Student: The target is an ABM domain-containing protein: MYTATFTFMPGEFDEAFYALDESIAQLTRAMPGYLGEESWTNASTGLVSNVYYWESMEALQALMKHPAHLDAKRQQARWLKGYQVVIAQVVSSYGDGGIEHPLAPRALANRGD

The starting binder is an antibody Fv: VH: EVQLVESGAEVKKPGSSVKVSCKASGDTFSKYVISWVRQAPGQGLEWMGGIFLVRGRKNYAQKFQGRVTITADESTSTAYMELSSLRSEDTAVYYCARIELPEVYPTYKGLALDVWGQGTTVTVSS VL: QSALTQPASVSGSLGQSVTISCTGSSSDIGRGKSVSWYQQHPGKAPNLMIYDSNRASGVSNRFSGSKSGNTASLTISGLQAEDEADYYCSSIRINFYVVFGGGTKLTVL

Structure prediction before any mutation:
């Protein structure tokens, strides 16, 4: 499993942003290997951090190479004041089910089988 | 308890401007988002825009872009909405409403317009 | 029109239950998104009733919110005359862009 973390500072959004955001969300949720997402905002800084979960690097790369996603990336400077992306491999995932989470029904065991 | 108190009713001529104030009672105005919502007679609620004081961040509905200006004065805990080039179809009740923000929150969860002003009637007539 | 679709009207008899639907996109209502519900009596400001699955302070437990897929629902049980009002669903997009449904007039028979 892989995560992609996209942290950004919003600028000024317009109708074009919301239309593009909707179309990318629909594309992503229909892709094989997409596991879900979570988003957090720090009210004191205004930073937004989106964490996306993927079954495989191949699934994530299919989104990253998709023409619609590439077009969205080319336009992001119109709406964002800055951003950082981190892509990481999940080594372990577990919880007690006490919170709602995209990976809550999943376990990534670090076992030799 | 937080309250939002709006300025009084206004009668305006076409082509003029109106500026509605919204004063918040409370001690954390800088952590509020103040949204402006209007309702024409017999119509639904229509979002116009809002202001979040952190980084001076504003957002406007496209329909009102270029005619609406939303500002705030943190020292008086007051937000303002100015609508220019008034037409008869701008006759409506204008509400301010608050979104209160925790320090850190799930971006899409738990947010709502939890406190509303009493509404300001603006009548545009020739 | 509105990005959130509500029926224009619903009706129910005193003591019955009614449900008001609100349908939108996956980015407005879908997985993990919060939907809020507002009650508005004639001549008055809207009043927050439900946010996500929570009741606002002072709201009767006769009011409940639920969500399945891209549809949110407001259920009012034990209908009373004072429940006759307009009801709006809403969601909040990133950067505090507020989306409203078209509104639903509830008539209590």
């Amino acid at each position: 499993m892989y995560t992609a973390t996209f942290t950004f500072m919003p600028g000024e959004f317009d109708e074009a942003f919301y239309a593009l955001d909707e179309s990318i969300a629909q594309l992503t949720r229909a892709m094989p290997g997409y596991l879900g997402e979570e988003s957090w905002t720090n009210a004191s800084t205004g930073l937004v951090s989106n964490v996306y979960y993927w079954e495989s690097m191949e699934a994530l790369q299919a989104l990253m190479k998709h023409p619609a996603h590439l077009d969205a990336k080319r336009q992001q400077a119109r709406w964002l004041k800055g951003y950082q992306v981190v892509i990481a491999q999940v080594v372990s995932s577990y919880g007690d089910g006490g919170i709602e989470h995209p990976l809550a029904p999943r376990a990534l065991a670090n076992r030799g089988d | 308890e937080v309250q939002l108190v709006e300025s009084g009713a206004e009668v305006k001529k076409p082509g003029s401007s109106v500026k509605v104030s919204c004063k918040a009672s409370g001690d954390t105005f800088s952590k509020y988002v103040i949204s402006w919502v209007r309702q024409a007679p017999g119509q639904g609620l229509e979002w116009m825009g809002g202001i979040f004081l952190v980084r001076g961040r504003k957002n406007y509905a496209q329909k009102f872009q270029g005619r609406v200006t939303i500002t705030a004065d943190e020292s008086t805990s007051t937000a303002y909405m100015e609508l220019s080039s008034l037409r008869s179809e701008d006759t409506a009740v204008y509400y301010c409403a608050r979104i209160e923000l925790p320090e850190v929150y799930p971006t899409y969860k738990g947010l709502a317009l939890d406190v509303w002003g009493q509404g300001t009637t603006v009548t545009v007539s020739s | 029109q509105s990005a959130l679709t509500q029926p224009a009207s619903v009706s129910g008899s005193l003591g019955q239950s009614v449900t008001i639907s609100c349908t939108g996109s996956s980015s407005d209502i879908g997985r993990g998104k919060s939907v809020s519900w507002y009650q508005q009596h004639p001549g008055k400001a809207p009043n927050l009733m439900i946010y996500d699955s929570n009741r606002a302070s002072g709201v009767s437990n006769r009011f409940s919110g639920s969500k399945s897929g891209n549809t949110a629902s407001l259920t009012i049980s034990g209908l009373q005359a004072e429940d006759e009002a307009d009801y709006y669903c809403s969601s909040i997009r990133i950067n505090f862009y507020v989306v409203f449904g078209g509104g639903t007039k509830l008539t209590v028979l």

Where do they meet?

Tutor: All structures and outcomes here are computed, not measured. Numbering runs sequentially along each chain; HC and LC mark the binder's heavy and light chains. CDR-H3 pairs its backbone with target S39, T41 and A43, along a strand and the following loop. CDR-L3 rests against an aromatic patch of target F8, F13, F17 and Y18, while CDR-L1 reaches target E22 on a helix.

Student: What does LC R31L, in CDR-L1, do?

Tutor: Predicted affinity is lower, so the starting design remains the current lead. Arginine only grazes target L35, G36 and P102, and leucine only grazes R29. Elsewhere, HC R57 and HC T107 lose hydrogen bonds to the target backbone, so the cost may be indirect.

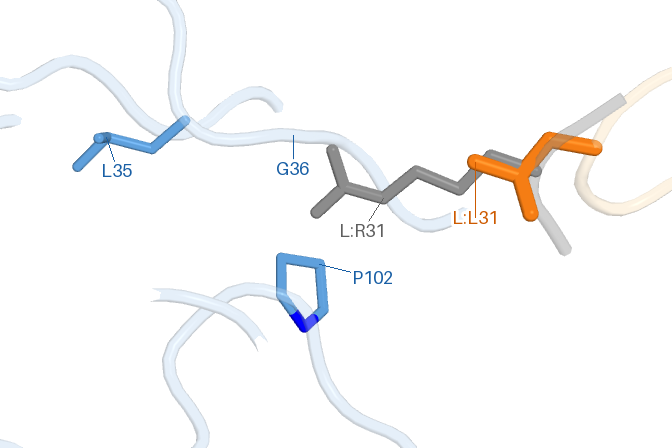
LC R31L near target L35, G36 and P102, with the old side chain gray, the new one orange and target residues blue. Throughout, dashed lines are the polar contacts of just the one model drawn; the description keeps to bonds found in a majority of the models.

Student: And HC L101M, in CDR-H3?

Tutor: It comes out behind in the prediction. Leucine sits against target A43, which methionine scarcely reaches. CDR-H2 gains contacts with target S44 and T45, but HC T107 loses a hydrogen bond to the target S39 backbone. Leucine's shape probably fits this spot better.

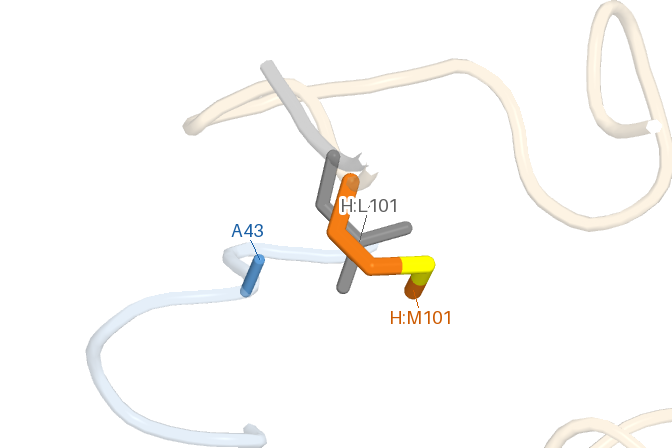
HC L101M beside target A43.

Student: What about LC I94L, in CDR-L3?

Tutor: This is predicted to improve binding, and it becomes the current lead. Both side chains nestle against target F8, F13 and F17, with a backbone hydrogen bond to Y18. Leucine gives up target V48, while LC S27 gains packing against target E22. Moving the branch point may suit the aromatic patch, though the contacts don't settle why.

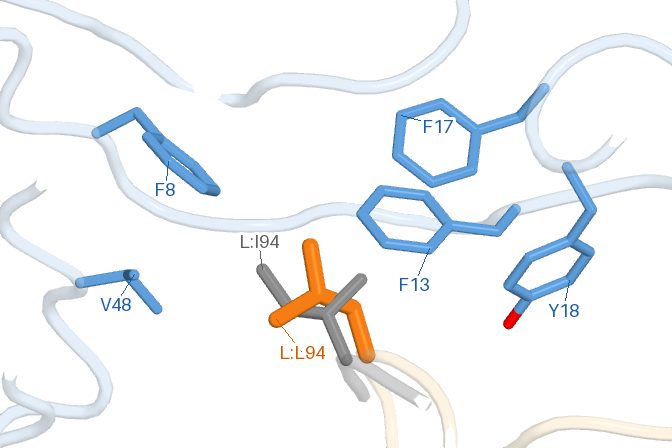
LC I94L among target F8, F13, F17, Y18 and V48.

Student: How does HC T107E fare in CDR-H3?

Tutor: The modelled interface deteriorates sharply. Threonine hydrogen-bonds to target S39, T41 and the W40 backbone. Glutamate keeps the backbone pairing with S39 and a bond to T41, but loses the other bonds. A long, charged side chain apparently cannot replace a hydroxyl held close to the strand.

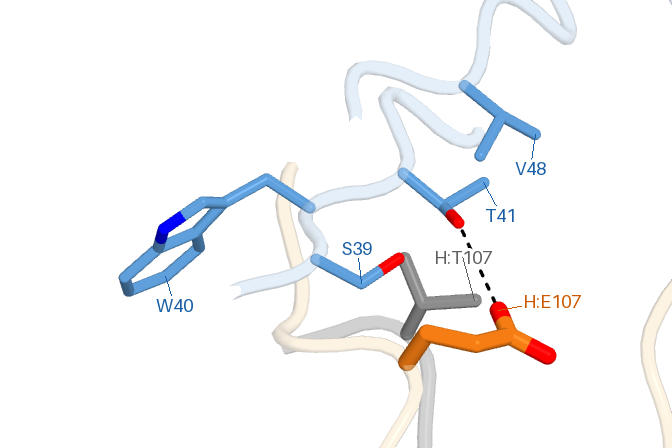
HC T107E with target S39, W40, T41 and V48.

Student: Suppose HC L101Y is paired with LC S27K, in CDR-L1?

Tutor: Predicted affinity is far lower. In the current lead, HC L101 touches target A43 and LC S27 hydrogen-bonds to target E22. The variant cannot be placed reliably, so its contacts are unknown and neither mutation can be blamed alone.

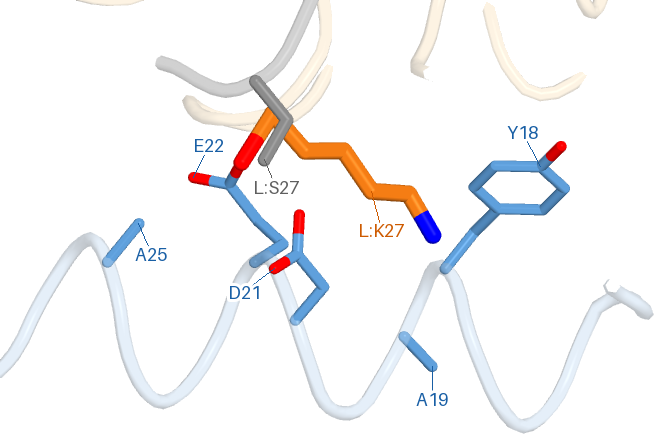
LC S27K with target Y18, A19, D21, E22 and A25.

Student: And next door, LC S26G?

Tutor: The prediction is essentially unchanged, so serine stays. It only skims target E22, Q26 and R29, and glycine still skims E22 and R29. LC S27 loses its packing against target E22, at little apparent cost.

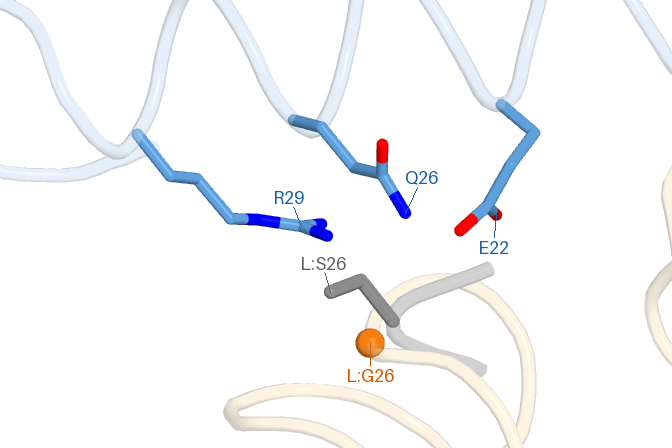
LC S26G near target E22, Q26 and R29.

Student: What happens with HC R55S/LC R93Y, in CDR-H2 and CDR-L3?

Tutor: The pair is computed to be unfavorable. HC R55 lies against target T45 in the current lead, whereas serine finds no lasting partner. The new tyrosine keeps LC R93's contact with target Y18. CDR-H3 also loses some packing and the salt bridge from HC K109 to target E100. Either mutation could be responsible.

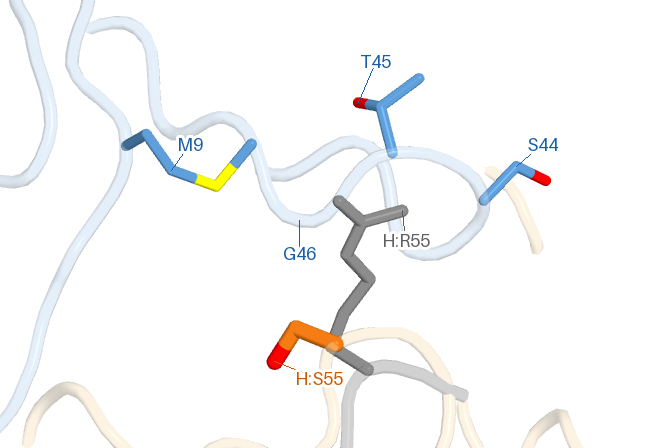
HC R55S with target M9, S44, T45 and G46.

Student: What about LC R93V alone?

Tutor: It is predicted to impair binding severely. Arginine lies against target Y18, but the valine variant has no dependable placement. Perhaps a short, branched side chain cannot cover the ring as arginine does, or the charge matters.

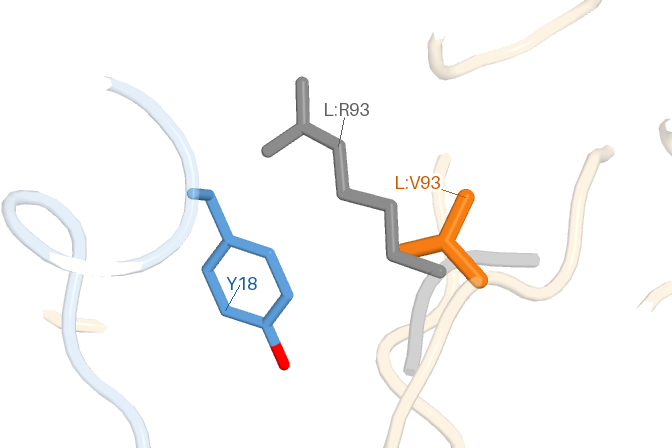
LC R93V beside target Y18.

Student: How does LC S26R do?

Tutor: Predicted affinity is lower. Where serine hardly meets the helix, arginine presses against target R29, bringing positive charges together. Repulsion is a plausible cause, and HC Y105 also loses contact with target A43.

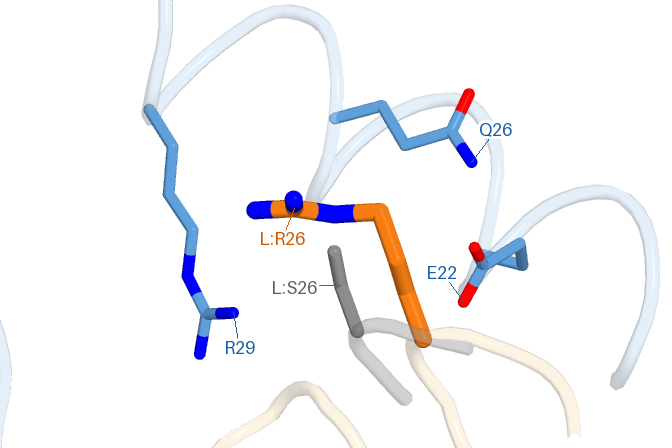
LC S26R near target E22, Q26 and R29.

Student: And HC T107Y?

Tutor: It comes out far behind in the prediction. Tyrosine preserves backbone pairing and packing with target S39, but none of threonine's side-chain hydrogen bonds to S39, W40 and T41. Its hydroxyl presumably sits too far out to serve.

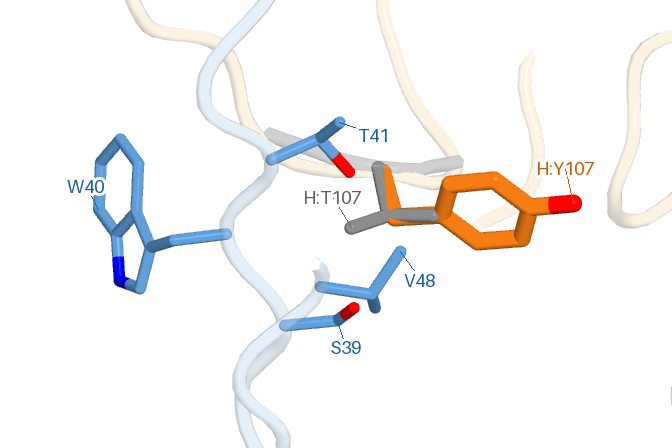
HC T107Y with target S39, W40, T41 and V48.

Student: What does HC F52G/LC R31G do, in CDR-H2 and CDR-L1?

Tutor: This round is computed to be strongly unfavorable. It removes the ring that meets target A43 and the arginine that, in the current lead, forms a salt bridge with target E37. No trustworthy arrangement emerges. Lost contacts or floppier loops could explain it, but the mutations' effects cannot be separated.

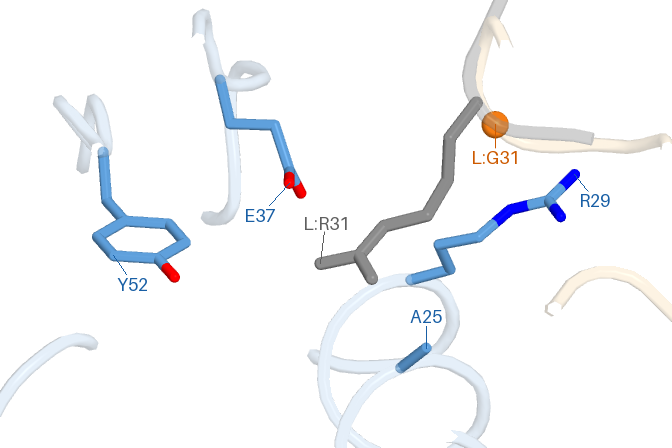
LC R31G, overlaid on the earlier design's pose, with target A25, R29, E37 and Y52.

Student: What about LC S26L?

Tutor: Predicted affinity is about level, and the mutation is not kept. Unlike the loosely engaged serine, leucine rests on target A25, Q26 and R29, and its backbone bonds to E22. HC Y105 meanwhile loses target A43. Extra local contact need not add up to a gain.

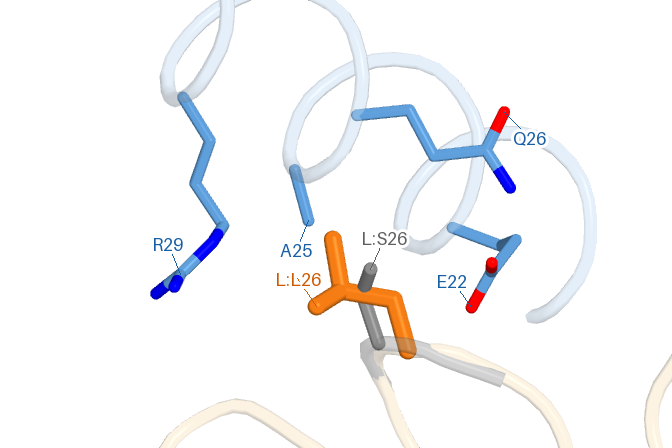
LC S26L with target E22, A25, Q26 and R29.

Student: And HC R57N/V104H, in CDR-H2 and CDR-H3?

Tutor: The pair is computed to be neutral, so the current lead stands. HC R57 leans on target P10 and bonds to its backbone, while asparagine merely brushes P10, G11 and K81. Histidine meets target N42 as valine does. This suggests that the arginine's contacts are dispensable.

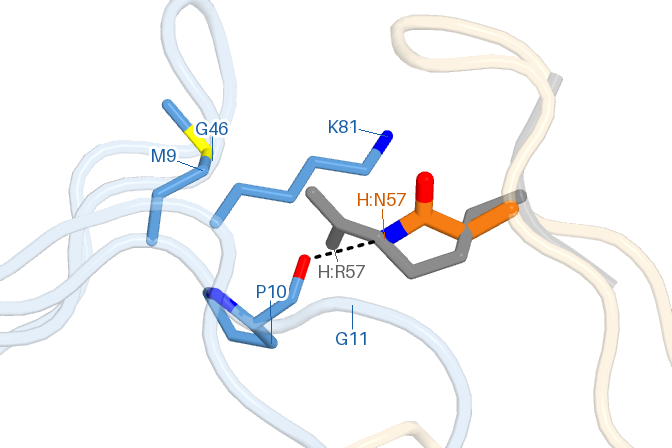
HC R57N with target M9, P10, G11, G46 and K81.

Student: How about HC R57L/P102Y, in the same loops?

Tutor: The modelled interface deteriorates greatly. Leucine loses the hold on target P10, and tyrosine lacks even proline's faint contact with target A43. HC E103 and HC Y105 lose their backbone pairing with target A43 and T41, and like charges approach target K81 and E100. Proline may shape CDR-H3 for that pairing, though this round doesn't isolate it.

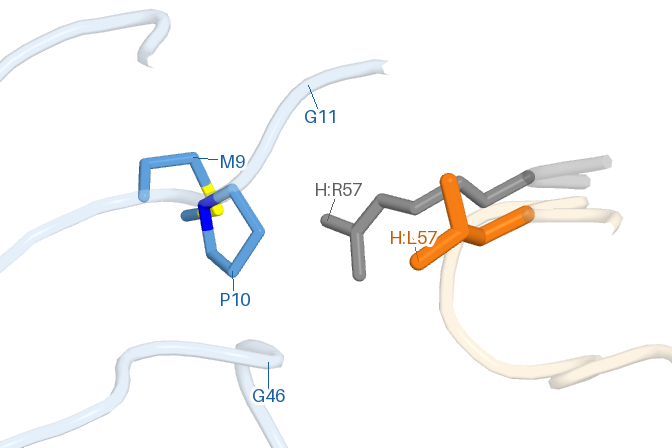
HC R57L with target M9, P10, G11 and G46.

Student: What comes of HC F52H/LC R93L?

Tutor: Predicted affinity is much lower. Histidine hardly reaches target A43, where phenylalanine rests, while leucine retains arginine's contact with target Y18. HC contacts with target P10, E15 and S39 also disappear. Simply touching Y18 may not be enough, although either mutation could carry the cost.

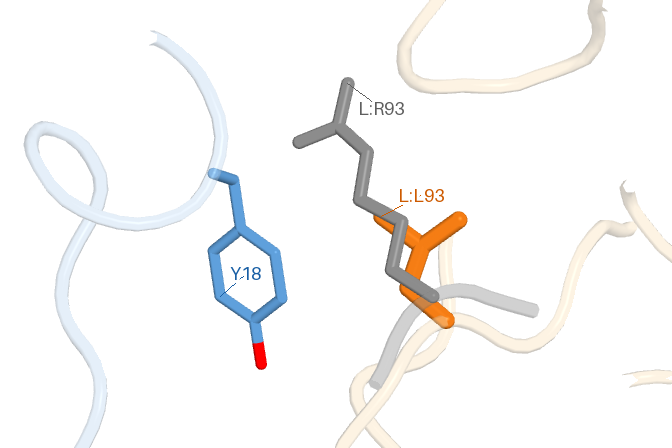
LC R93L beside target Y18.

Student: And HC T107G/LC Y97W, in CDR-H3 and CDR-L3?

Tutor: Together they are predicted to impair binding greatly. Glycine keeps only the backbone pairing with target S39. Tryptophan lies against target D14, E15 and Y18 but lacks tyrosine's hydrogen bond to E15, and the salt bridge to target E100 goes too. Losing threonine's hydroxyl probably contributes, given the other replacements there.

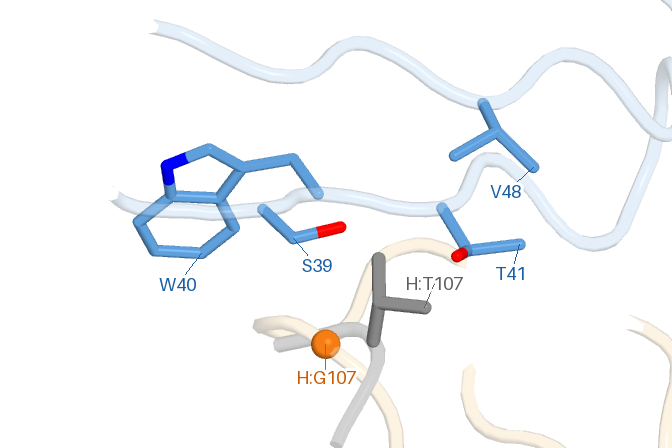
HC T107G with target S39, W40, T41 and V48.

Student: What about HC F52T/R57M, both in CDR-H2?

Tutor: It comes out ahead in the prediction and becomes the current lead. The old contacts with target A43 and P10 vanish, and neither new residue holds a steady contact. Instead, HC R55 gains packing against target S44 and G46, and LC S25 against target E22. The binder may settle differently, but the explanation is uncertain and the credit belongs to the pair.

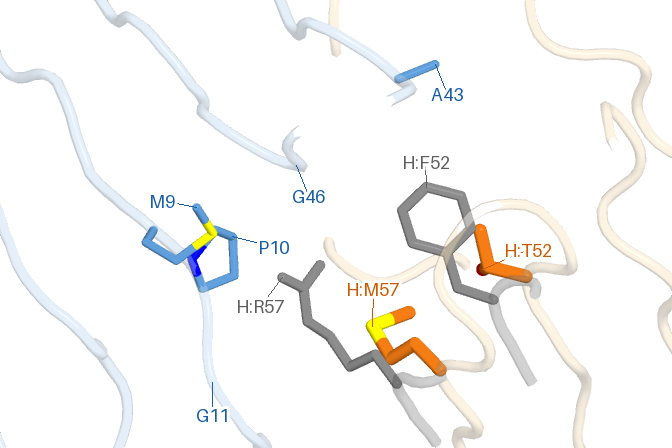
HC F52T/R57M with target M9, P10, G11, A43 and G46.

Student: Which design is best overall?

Tutor: The one carrying LC I94L and HC F52T/R57M, with a confidently modelled interface and far higher predicted affinity than the start: VH: EVQLVESGAEVKKPGSSVKVSCKASGDTFSKYVISWVRQAPGQGLEWMGGITLVRGMKNYAQKFQGRVTITADESTSTAYMELSSLRSEDTAVYYCARIELPEVYPTYKGLALDVWGQGTTVTVSS VL: QSALTQPASVSGSLGQSVTISCTGSSSDIGRGKSVSWYQQHPGKAPNLMIYDSNRASGVSNRFSGSKSGNTASLTISGLQAEDEADYYCSSIRLNFYVVFGGGTKLTVL

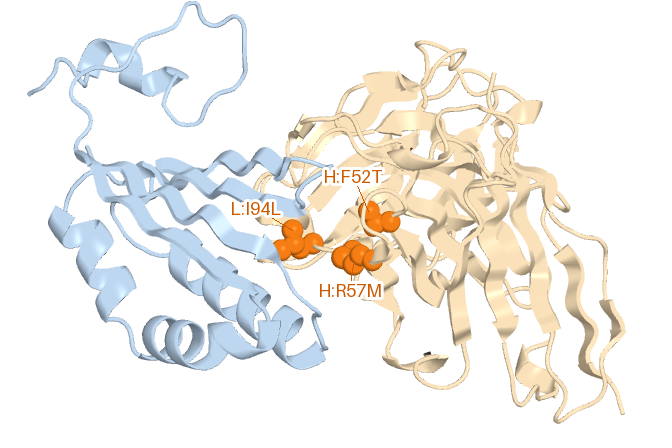
The whole final complex, with the target pale blue, the binder pale orange and side chains that differ from the start as orange spheres.

Student: So what does this target want from a binder?

Tutor: The predictions favor a CDR-H3 that pairs its backbone with target S39, T41 and A43, with threonine's short hydroxyl side chain at HC 107, leucine at HC 101 and possibly proline at HC 102. On the aromatic patch, they favor leucine at LC 94 against the phenylalanines and arginine at LC 93 against target Y18.

In CDR-L1, the best model has serines hydrogen-bonding to target E22 and LC R31 forming salt bridges with target D21 and E37. LC 26 tolerates glycine or leucine, and HC 52 and 57 do well as threonine and methionine together, without steady target contact.

The predictions argue against long or bulky residues at HC 107, valine at LC 93, leucine at LC 31, a positive charge at LC 26 beside target R29, and changes that loosen CDR-H3's pairing with the strand.